# Editing an antibody Fv against a SAP domain-containing protein

The target was a SAP domain-containing protein from Micrococcales: MAHIQTPVKGFTGKVAGVSFADGAGETEDPAALAYFERHGYTVEAAELTPKQKLQAEAKSLGLSEEGTKDELEARIAEHKAKGEQKPTDPPAGGEGKEQG

The starting Fv, numbered sequentially along its heavy chain (HC) and light chain (LC), was: VH: DVQLKQSGPGLVQPSQSLSITCTVSGFSLTDYYVHWVRQSPGKGLEWLGVILKNGDTVYNAAFISRLTISKDNSKSQVFFKMNSLQANDTGIYYCGRGKSLSRIEYWGQGTSVTVSS VL: DIQMTQTTSSLSASLGDRVTISCRASQDVDDYLNWYQQKPDGTVKLLIYYAENLHSGVPSRFSGSGSGTDYSLTISNLEQEDIATYFCQQKKNNQWTFGGGTKLEIK

Computed backbone of the complex, before any changes:
Amino acid sequence: MAHIQTPVKGFTGKVAGVSFADGAGETEDPAALAYFERHGYTVEAAELTPKQKLQAEAKSLGLSEEGTKDELEARIAEHKAKGEQKPTDPPAGGEGKEQG
Amino acid sequence: DVQLKQSGPGLVQPSQSLSITCTVSGFSLTDYYVHWVRQSPGKGLEWLGVILKNGDTVYNAAFISRLTISKDNSKSQVFFKMNSLQANDTGIYYCGRGKSLSRIEYWGQGTSVTVSS
Amino acid sequence: DIQMTQTTSSLSASLGDRVTISCRASQDVDDYLNWYQQKPDGTVKLLIYYAENLHSGVPSRFSGSGSGTDYSLTISNLEQEDIATYFCQQKKNNQWTFGGGTKLEIK
């Protein structure tokens, strides 16, 4: 979803299939976006969904983009945590192996 | 039948350390995250940190200098230790199981902690 | 830090009422917004996760809505067991913050 600002302040109405309130509107329609860019509207980059943001972050870290939002969150956090761990005492019973 | 049972002292003197053990049943610590949250009169609910499936930790930045979370998978226990307690650390401390890093699905009963002057 | 504001700290309603509790974030939290119920005895349960998903075992009279910075918890057909304090929580950037809570009483 891209955020669109009209060149006329405070405009309320419909343009290219997009409804504007107080100069602000939203669309993901490529044809509408092309129209707005040609006609002096401010077009902000398309807004990613929460899952798409996680997928983009995973990709930037060289991690798999597959799975649910929960799985993506976990993969990213586990990757980042490896470099930031405090020293820990060995646990009783000989467990506490980290996986990297 | 998922349970998280907490133990630890209820009264702590200023500048001393708080230790709480969260003993879990009905699930494996290798399959789930365990979060720690406290509730205080002055600041309400505060997330303190989480121990990941692999034993790595993520801490609230405000607590990282004095908080250590660890676990023993074979004993189904998660350990919470916070150093240098002051009066404003008085509150109820919870452990909680999450399948995700974003929420807690099951909470422990809470450990009431008073830091007396 | 992202601040979570529940402007109503205490709310009184009658059995059978429809109640809406609001939560406002200081910035967009990408639907990483959860609702918890804390009973008077301190017992805490998850109600709603990712803004609108009902957690397993939670009665269908609970529902969540909202996006961006504005979120709501609605309880339809209020029951006696719904006496509790309700908290919203966000987790954007792996740092959780909670709202101040809304205490619900039944008159």

All structures and effects came from comparing computer predictions, and none was measured.

## Mutant 1: HC S102V and LC K91R

HC Ser102 grazed target Asp70 and Glu73, while LC Lys91 formed a salt bridge with Glu73. The predicted effect of the edits was to weaken binding relative to the starting design, which remained the reference. The mutant could not be placed reliably, leaving the cause unknown.

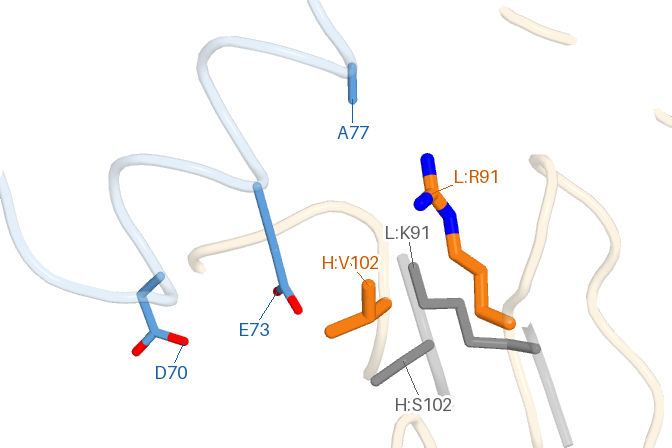
LC K91R and HC S102V near target Asp70, Glu73 and Ala77, with old side chains gray, new ones orange and target residues blue. The close-ups each come from a single predicted structure, whose polar contacts are dashed; the text counts only contacts that most of the models share.

## Mutant 2: HC K53R and LC Y50L

HC Lys53 brushed target Glu78; LC Tyr50 lay against target Lys69 and hydrogen-bonded to Asp70. Relative to the reference, the edits made a poorer predicted binder. No dependable pose emerged, but leucine lacks tyrosine's hydrogen-bonding hydroxyl, which may have mattered.

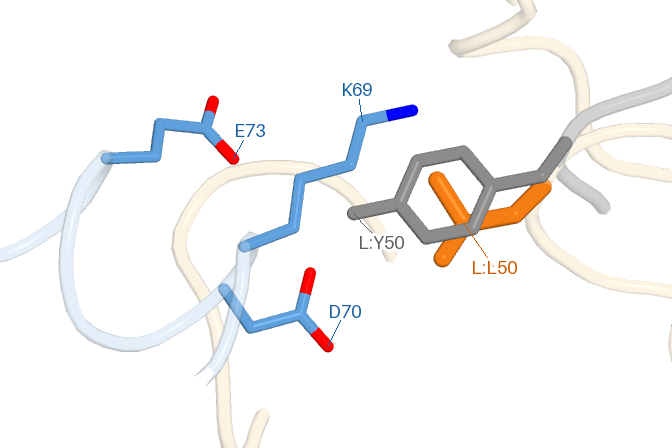
LC Y50L near target Lys69, Asp70 and Glu73.

## Mutant 3: HC L52I and LC Y32Q

HC Leu52 rested on target Glu78, and LC Tyr32 on target Glu73. With the reference as the baseline, the edits lowered predicted affinity. The new contacts were uncertain; shifting a branch point or removing a ring could each have disturbed packing.

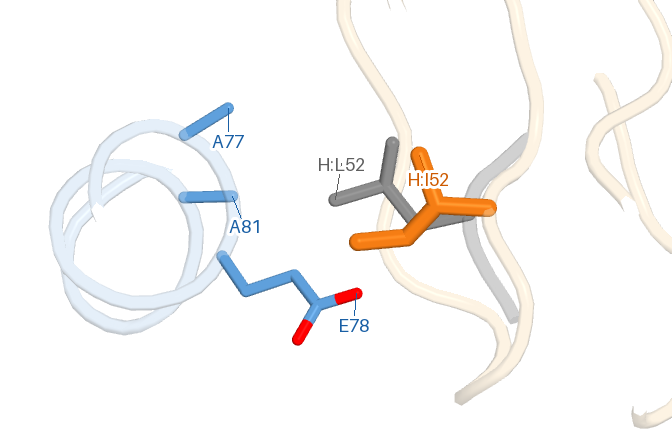
HC L52I, overlaid on the reference pose, near target Ala77, Glu78 and Ala81.

## Mutant 4: HC R103I and LC Y50E

Both old residues held target Asp70, HC Arg103 by a salt bridge and LC Tyr50 by a hydrogen bond. Computationally, the mutant bound less favorably than the reference. Its placement was unresolved, but losing a positive charge and adding a negative one probably suited this acidic patch poorly.

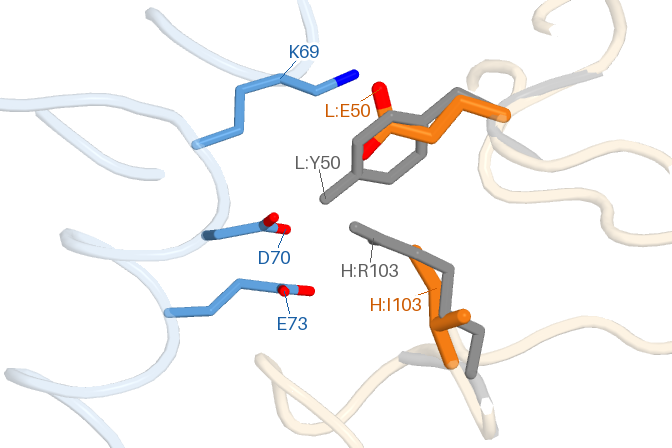
LC Y50E and HC R103I, overlaid on the reference pose, near target Lys69, Asp70 and Glu73.

## Mutant 5: HC L52V and LC K91S

HC Leu52 touched target Glu78, and LC Lys91 paired with target Glu73. Shortening both was predicted to hinder binding. Without a trustworthy structure, lost reach and lost charge were only plausible causes.

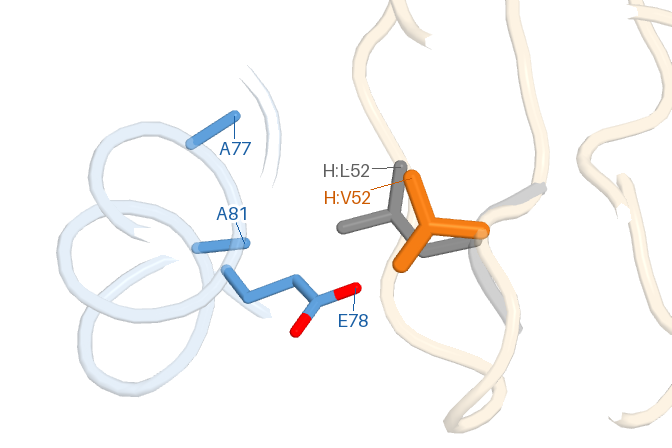
HC L52V, overlaid on the reference pose, near target Ala77, Glu78 and Ala81.

## Mutant 6: HC Y59D and HC R103T

HC Tyr59 leaned on target Lys86, and HC Arg103 paired with target Asp70. The edits weakened modelled binding. The geometry was unclear, though threonine's inability to form arginine's salt bridge may have contributed.

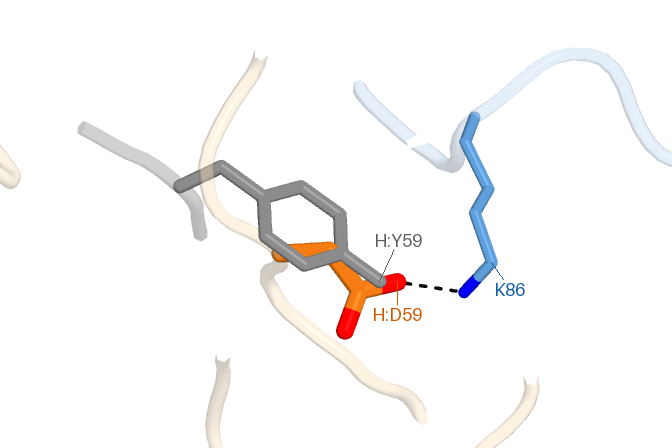
HC Y59D near target Lys86.

## Mutant 7: HC S100G and HC S102V

HC Ser100 touched target Asp70 and hydrogen-bonded to Glu73, while HC Ser102 skimmed both. The mutant was a poorer predicted binder than the reference. It had no settled pose; removing hydroxyls beside these carboxylates may have been costly.

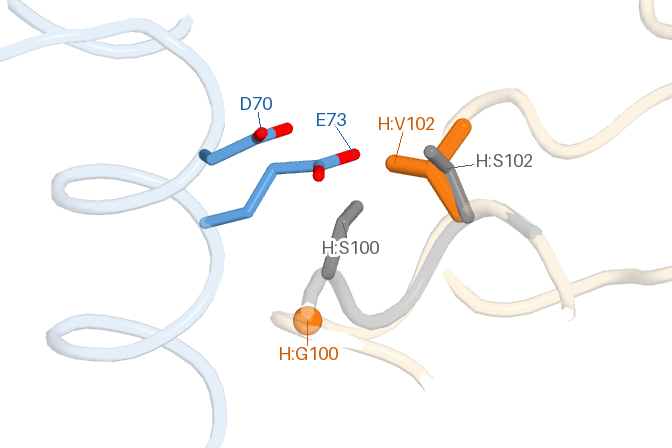
HC S100G and S102V, overlaid on the reference pose, near target Asp70 and Glu73.

## Mutant 8: LC D28Q and LC Y50A

LC Asp28 sat near the like-charged target Glu47, and LC Tyr50 contacted target Lys69 and Asp70. The edits lowered computed affinity from the reference level. Contacts could not be assigned, but losing the tyrosine perhaps outweighed any relief from repulsion.

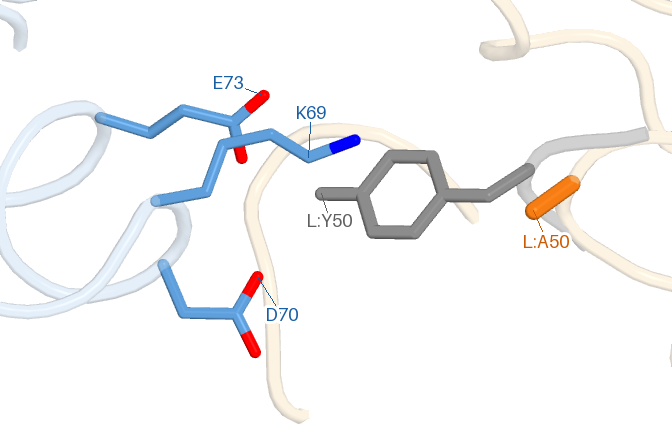
LC Y50A near target Lys69, Asp70 and Glu73.

## Mutant 9: HC D56G and LC Q95R

HC Asp56 lay against target Gln85, whereas LC Gln95 had no consistent partner. Computationally, the mutant bound comparably to the reference, which was retained. Its pose was uncertain, so two harmless edits could not be distinguished from two that offset each other.

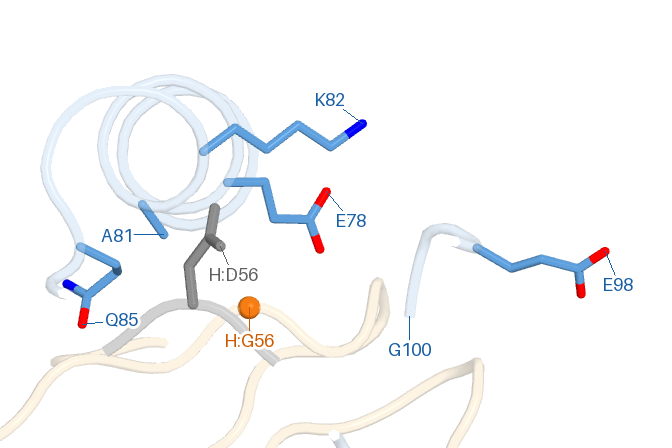
HC D56G near target Glu78, Ala81, Lys82 and Gln85.

## Mutant 10: HC S100H and HC R103Y

HC Ser100 hydrogen-bonded to target Glu73, and HC Arg103 paired with target Asp70. The edits hindered binding in the prediction. No reliable placement resulted; the lost charge or crowding by the new rings might have been responsible.

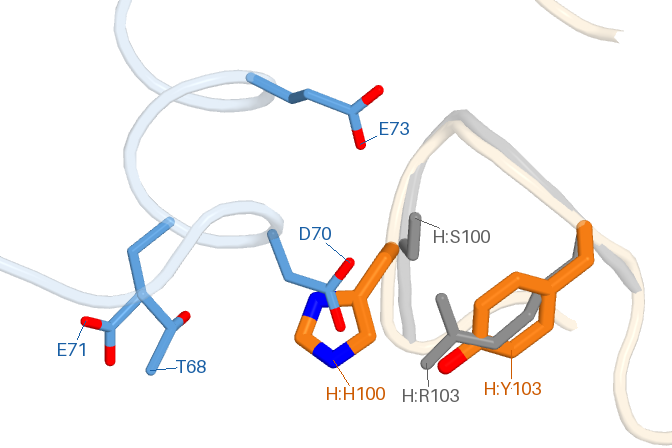
HC S100H and R103Y, overlaid on the reference pose, near target Thr68, Asp70, Glu71 and Glu73.

## Mutant 11: HC D31S and HC K53R

HC Asp31 had no stable target contact, and HC Lys53 only just reached target Glu78. The predicted effect was to strengthen binding greatly, and this mutant became the reference.

HC Arg53 formed a salt bridge with Glu78, HC Tyr33 gained a hydrogen bond to the backbone of target Ala74, and HC Ser31 remained unengaged. Arginine's broad guanidinium group pairs well with carboxylates, making the bridge a likely contributor. Neither edit was tested alone, however, and HC K53R had fared worse alongside LC Y50L.

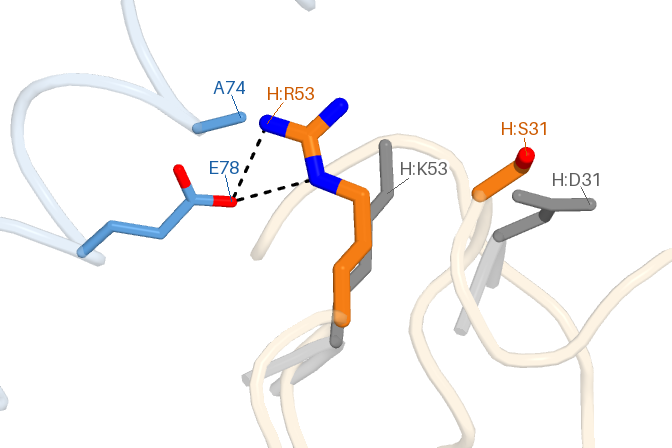
HC K53R and D31S with target Ala74 and Glu78.

## Mutant 12: HC S102Y and LC Y50R

HC Ser102 grazed target Asp70 and Glu73; LC Tyr50 now hydrogen-bonded to both and rested on target Lys69. Relative to the new reference, the edits made a far poorer predicted binder. The pose was unresolved, but HC Tyr102 may have been too bulky, or LC Arg50 repelled by Lys69.

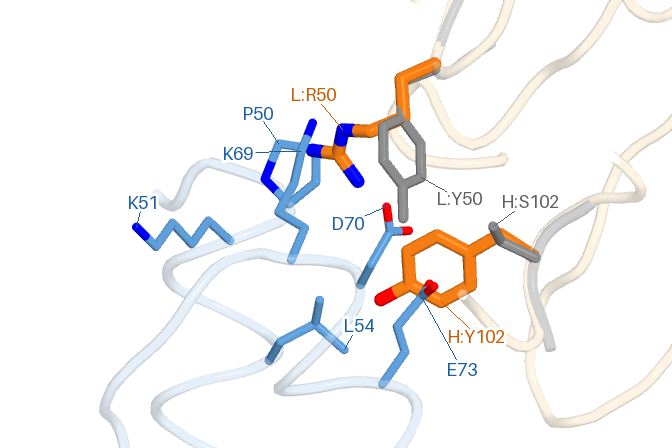
LC Y50R and HC S102Y, overlaid on the reference pose, with target residues including Lys69, Asp70 and Glu73.

## Mutant 13: HC Y33M and LC K91R

HC Tyr33 lay against target Ala74 and Glu78, hydrogen-bonding to each, and LC Lys91 paired with target Glu73. Against the reference, the edits lowered predicted affinity. In a shifted pose, LC Arg91 kept the salt bridge, while HC Met33 retained only packing against Ala74. The missing tyrosine contacts were therefore the likelier cause.

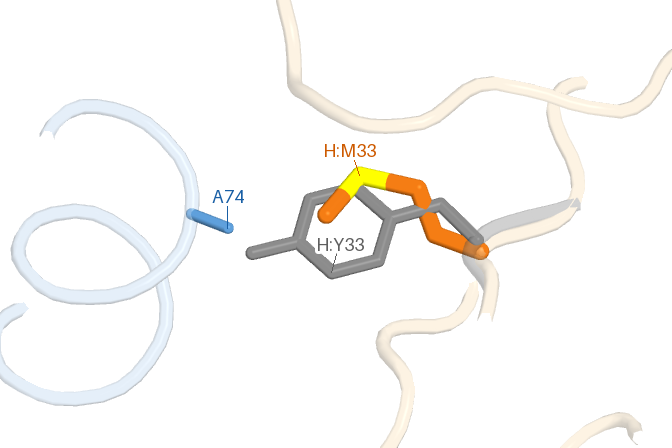
HC Y33M near target Ala74, with the old binder overlaid on the new pose.

## Mutant 14: HC D56E and HC Y59R

HC Asp56 touched target Gln85, and HC Tyr59 touched target Lys86. Computationally, the mutant bound less favorably than the reference. The binder moved: HC Glu56 met target Ala81, HC Arg59 found no regular partner, and HC Ile64 and Leu67 lost their backbone hydrogen bonds to Lys86. Loosening this target loop may have explained the decline.

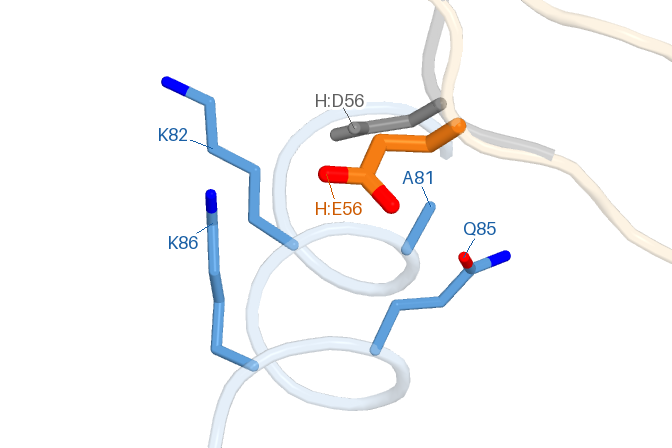
HC D56E near target Ala81, Lys82, Gln85 and Lys86.

## Mutant 15: HC S100N and HC I104V

HC Ser100 hydrogen-bonded to target Glu73, while HC Ile104 made no persistent contact. The edits were predicted to help binding, and the mutant became the reference.

The pose shifted, and HC Asn100 hydrogen-bonded to the side chain and backbone of target Asp70 while resting against Glu73 and Ala74. LC Asp31 gained a salt bridge with target Lys69. Asparagine's amide reaches farther than serine's hydroxyl and plausibly fitted this helix better, although HC Val104, still unengaged, could have acted indirectly.

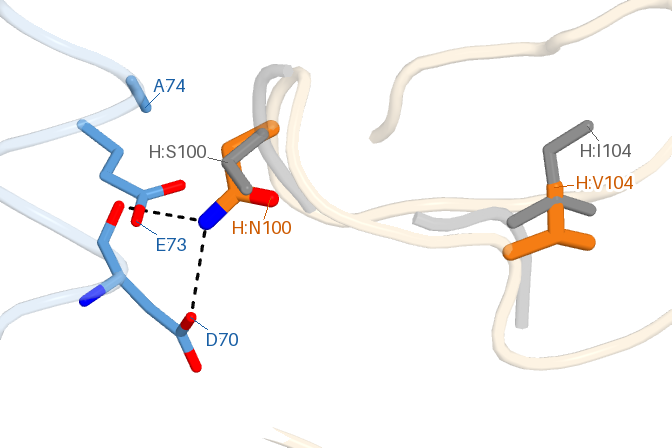
HC S100N and I104V with target Asp70, Glu73 and Ala74.

## Mutant 16: HC Y59I and HC S102D

HC Tyr59 no longer contacted the target consistently, and HC Ser102 lightly touched target Glu73. The edits greatly weakened predicted binding, so the reference stood. No credible pose was available, but repulsion between HC Asp102 and Glu73 was a reasonable suspect.

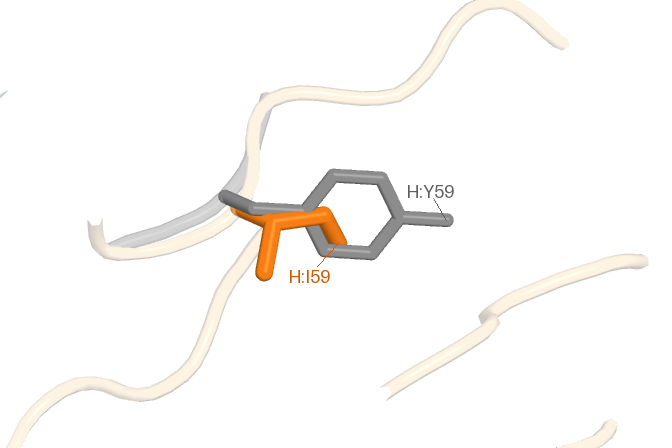
HC Y59I, overlaid on the reference pose, with no target residue close enough to draw.

## The final design and what the predictions favored

Mutant 15 was the best design overall. It carried HC D31S, K53R, S100N and I104V and was predicted to bind far better than the start, with moderate confidence in its modelled interface.

Its sequence was: VH: DVQLKQSGPGLVQPSQSLSITCTVSGFSLTSYYVHWVRQSPGKGLEWLGVILRNGDTVYNAAFISRLTISKDNSKSQVFFKMNSLQANDTGIYYCGRGKNLSRVEYWGQGTSVTVSS VL: DIQMTQTTSSLSASLGDRVTISCRASQDVDDYLNWYQQKPDGTVKLLIYYAENLHSGVPSRFSGSGSGTDYSLTISNLEQEDIATYFCQQKKNNQWTFGGGTKLEIK

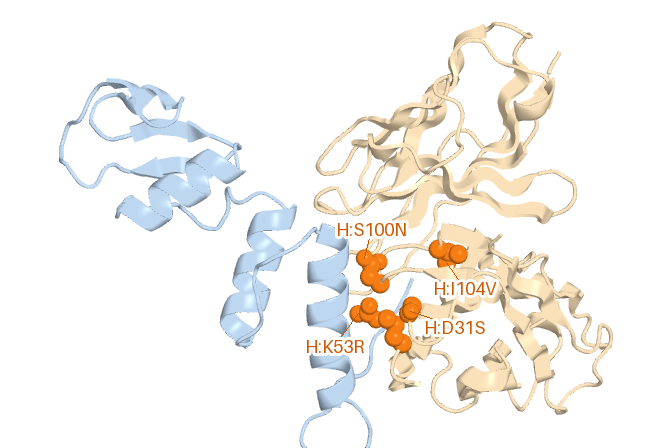
The whole final complex, with the target pale blue, the binder pale orange and side chains differing from the start as orange spheres.

The predictions favored positive charges and hydrogen-bond donors along the target's acidic helix. Target Asp70 and Glu73 were engaged by an amide at HC Asn100, basic side chains at HC Arg103 and LC Lys91, and a hydroxyl-bearing ring at LC Tyr50. Target Glu78 was held by HC Arg53 and Tyr33, with nonpolar packing from HC Leu52. Acidic side chains suited the basic patch, where LC Asp30 and Asp31 met target Lys53 and Lys69, respectively.

The predictions argued against stripping these groups or adding acids beside target Asp70 and Glu73. Every mutant replacing LC Tyr50, LC Lys91, HC Leu52, HC Arg103 or the small HC Ser102 fared worse. Because all edits came in pairs, each single-position preference remained an inference.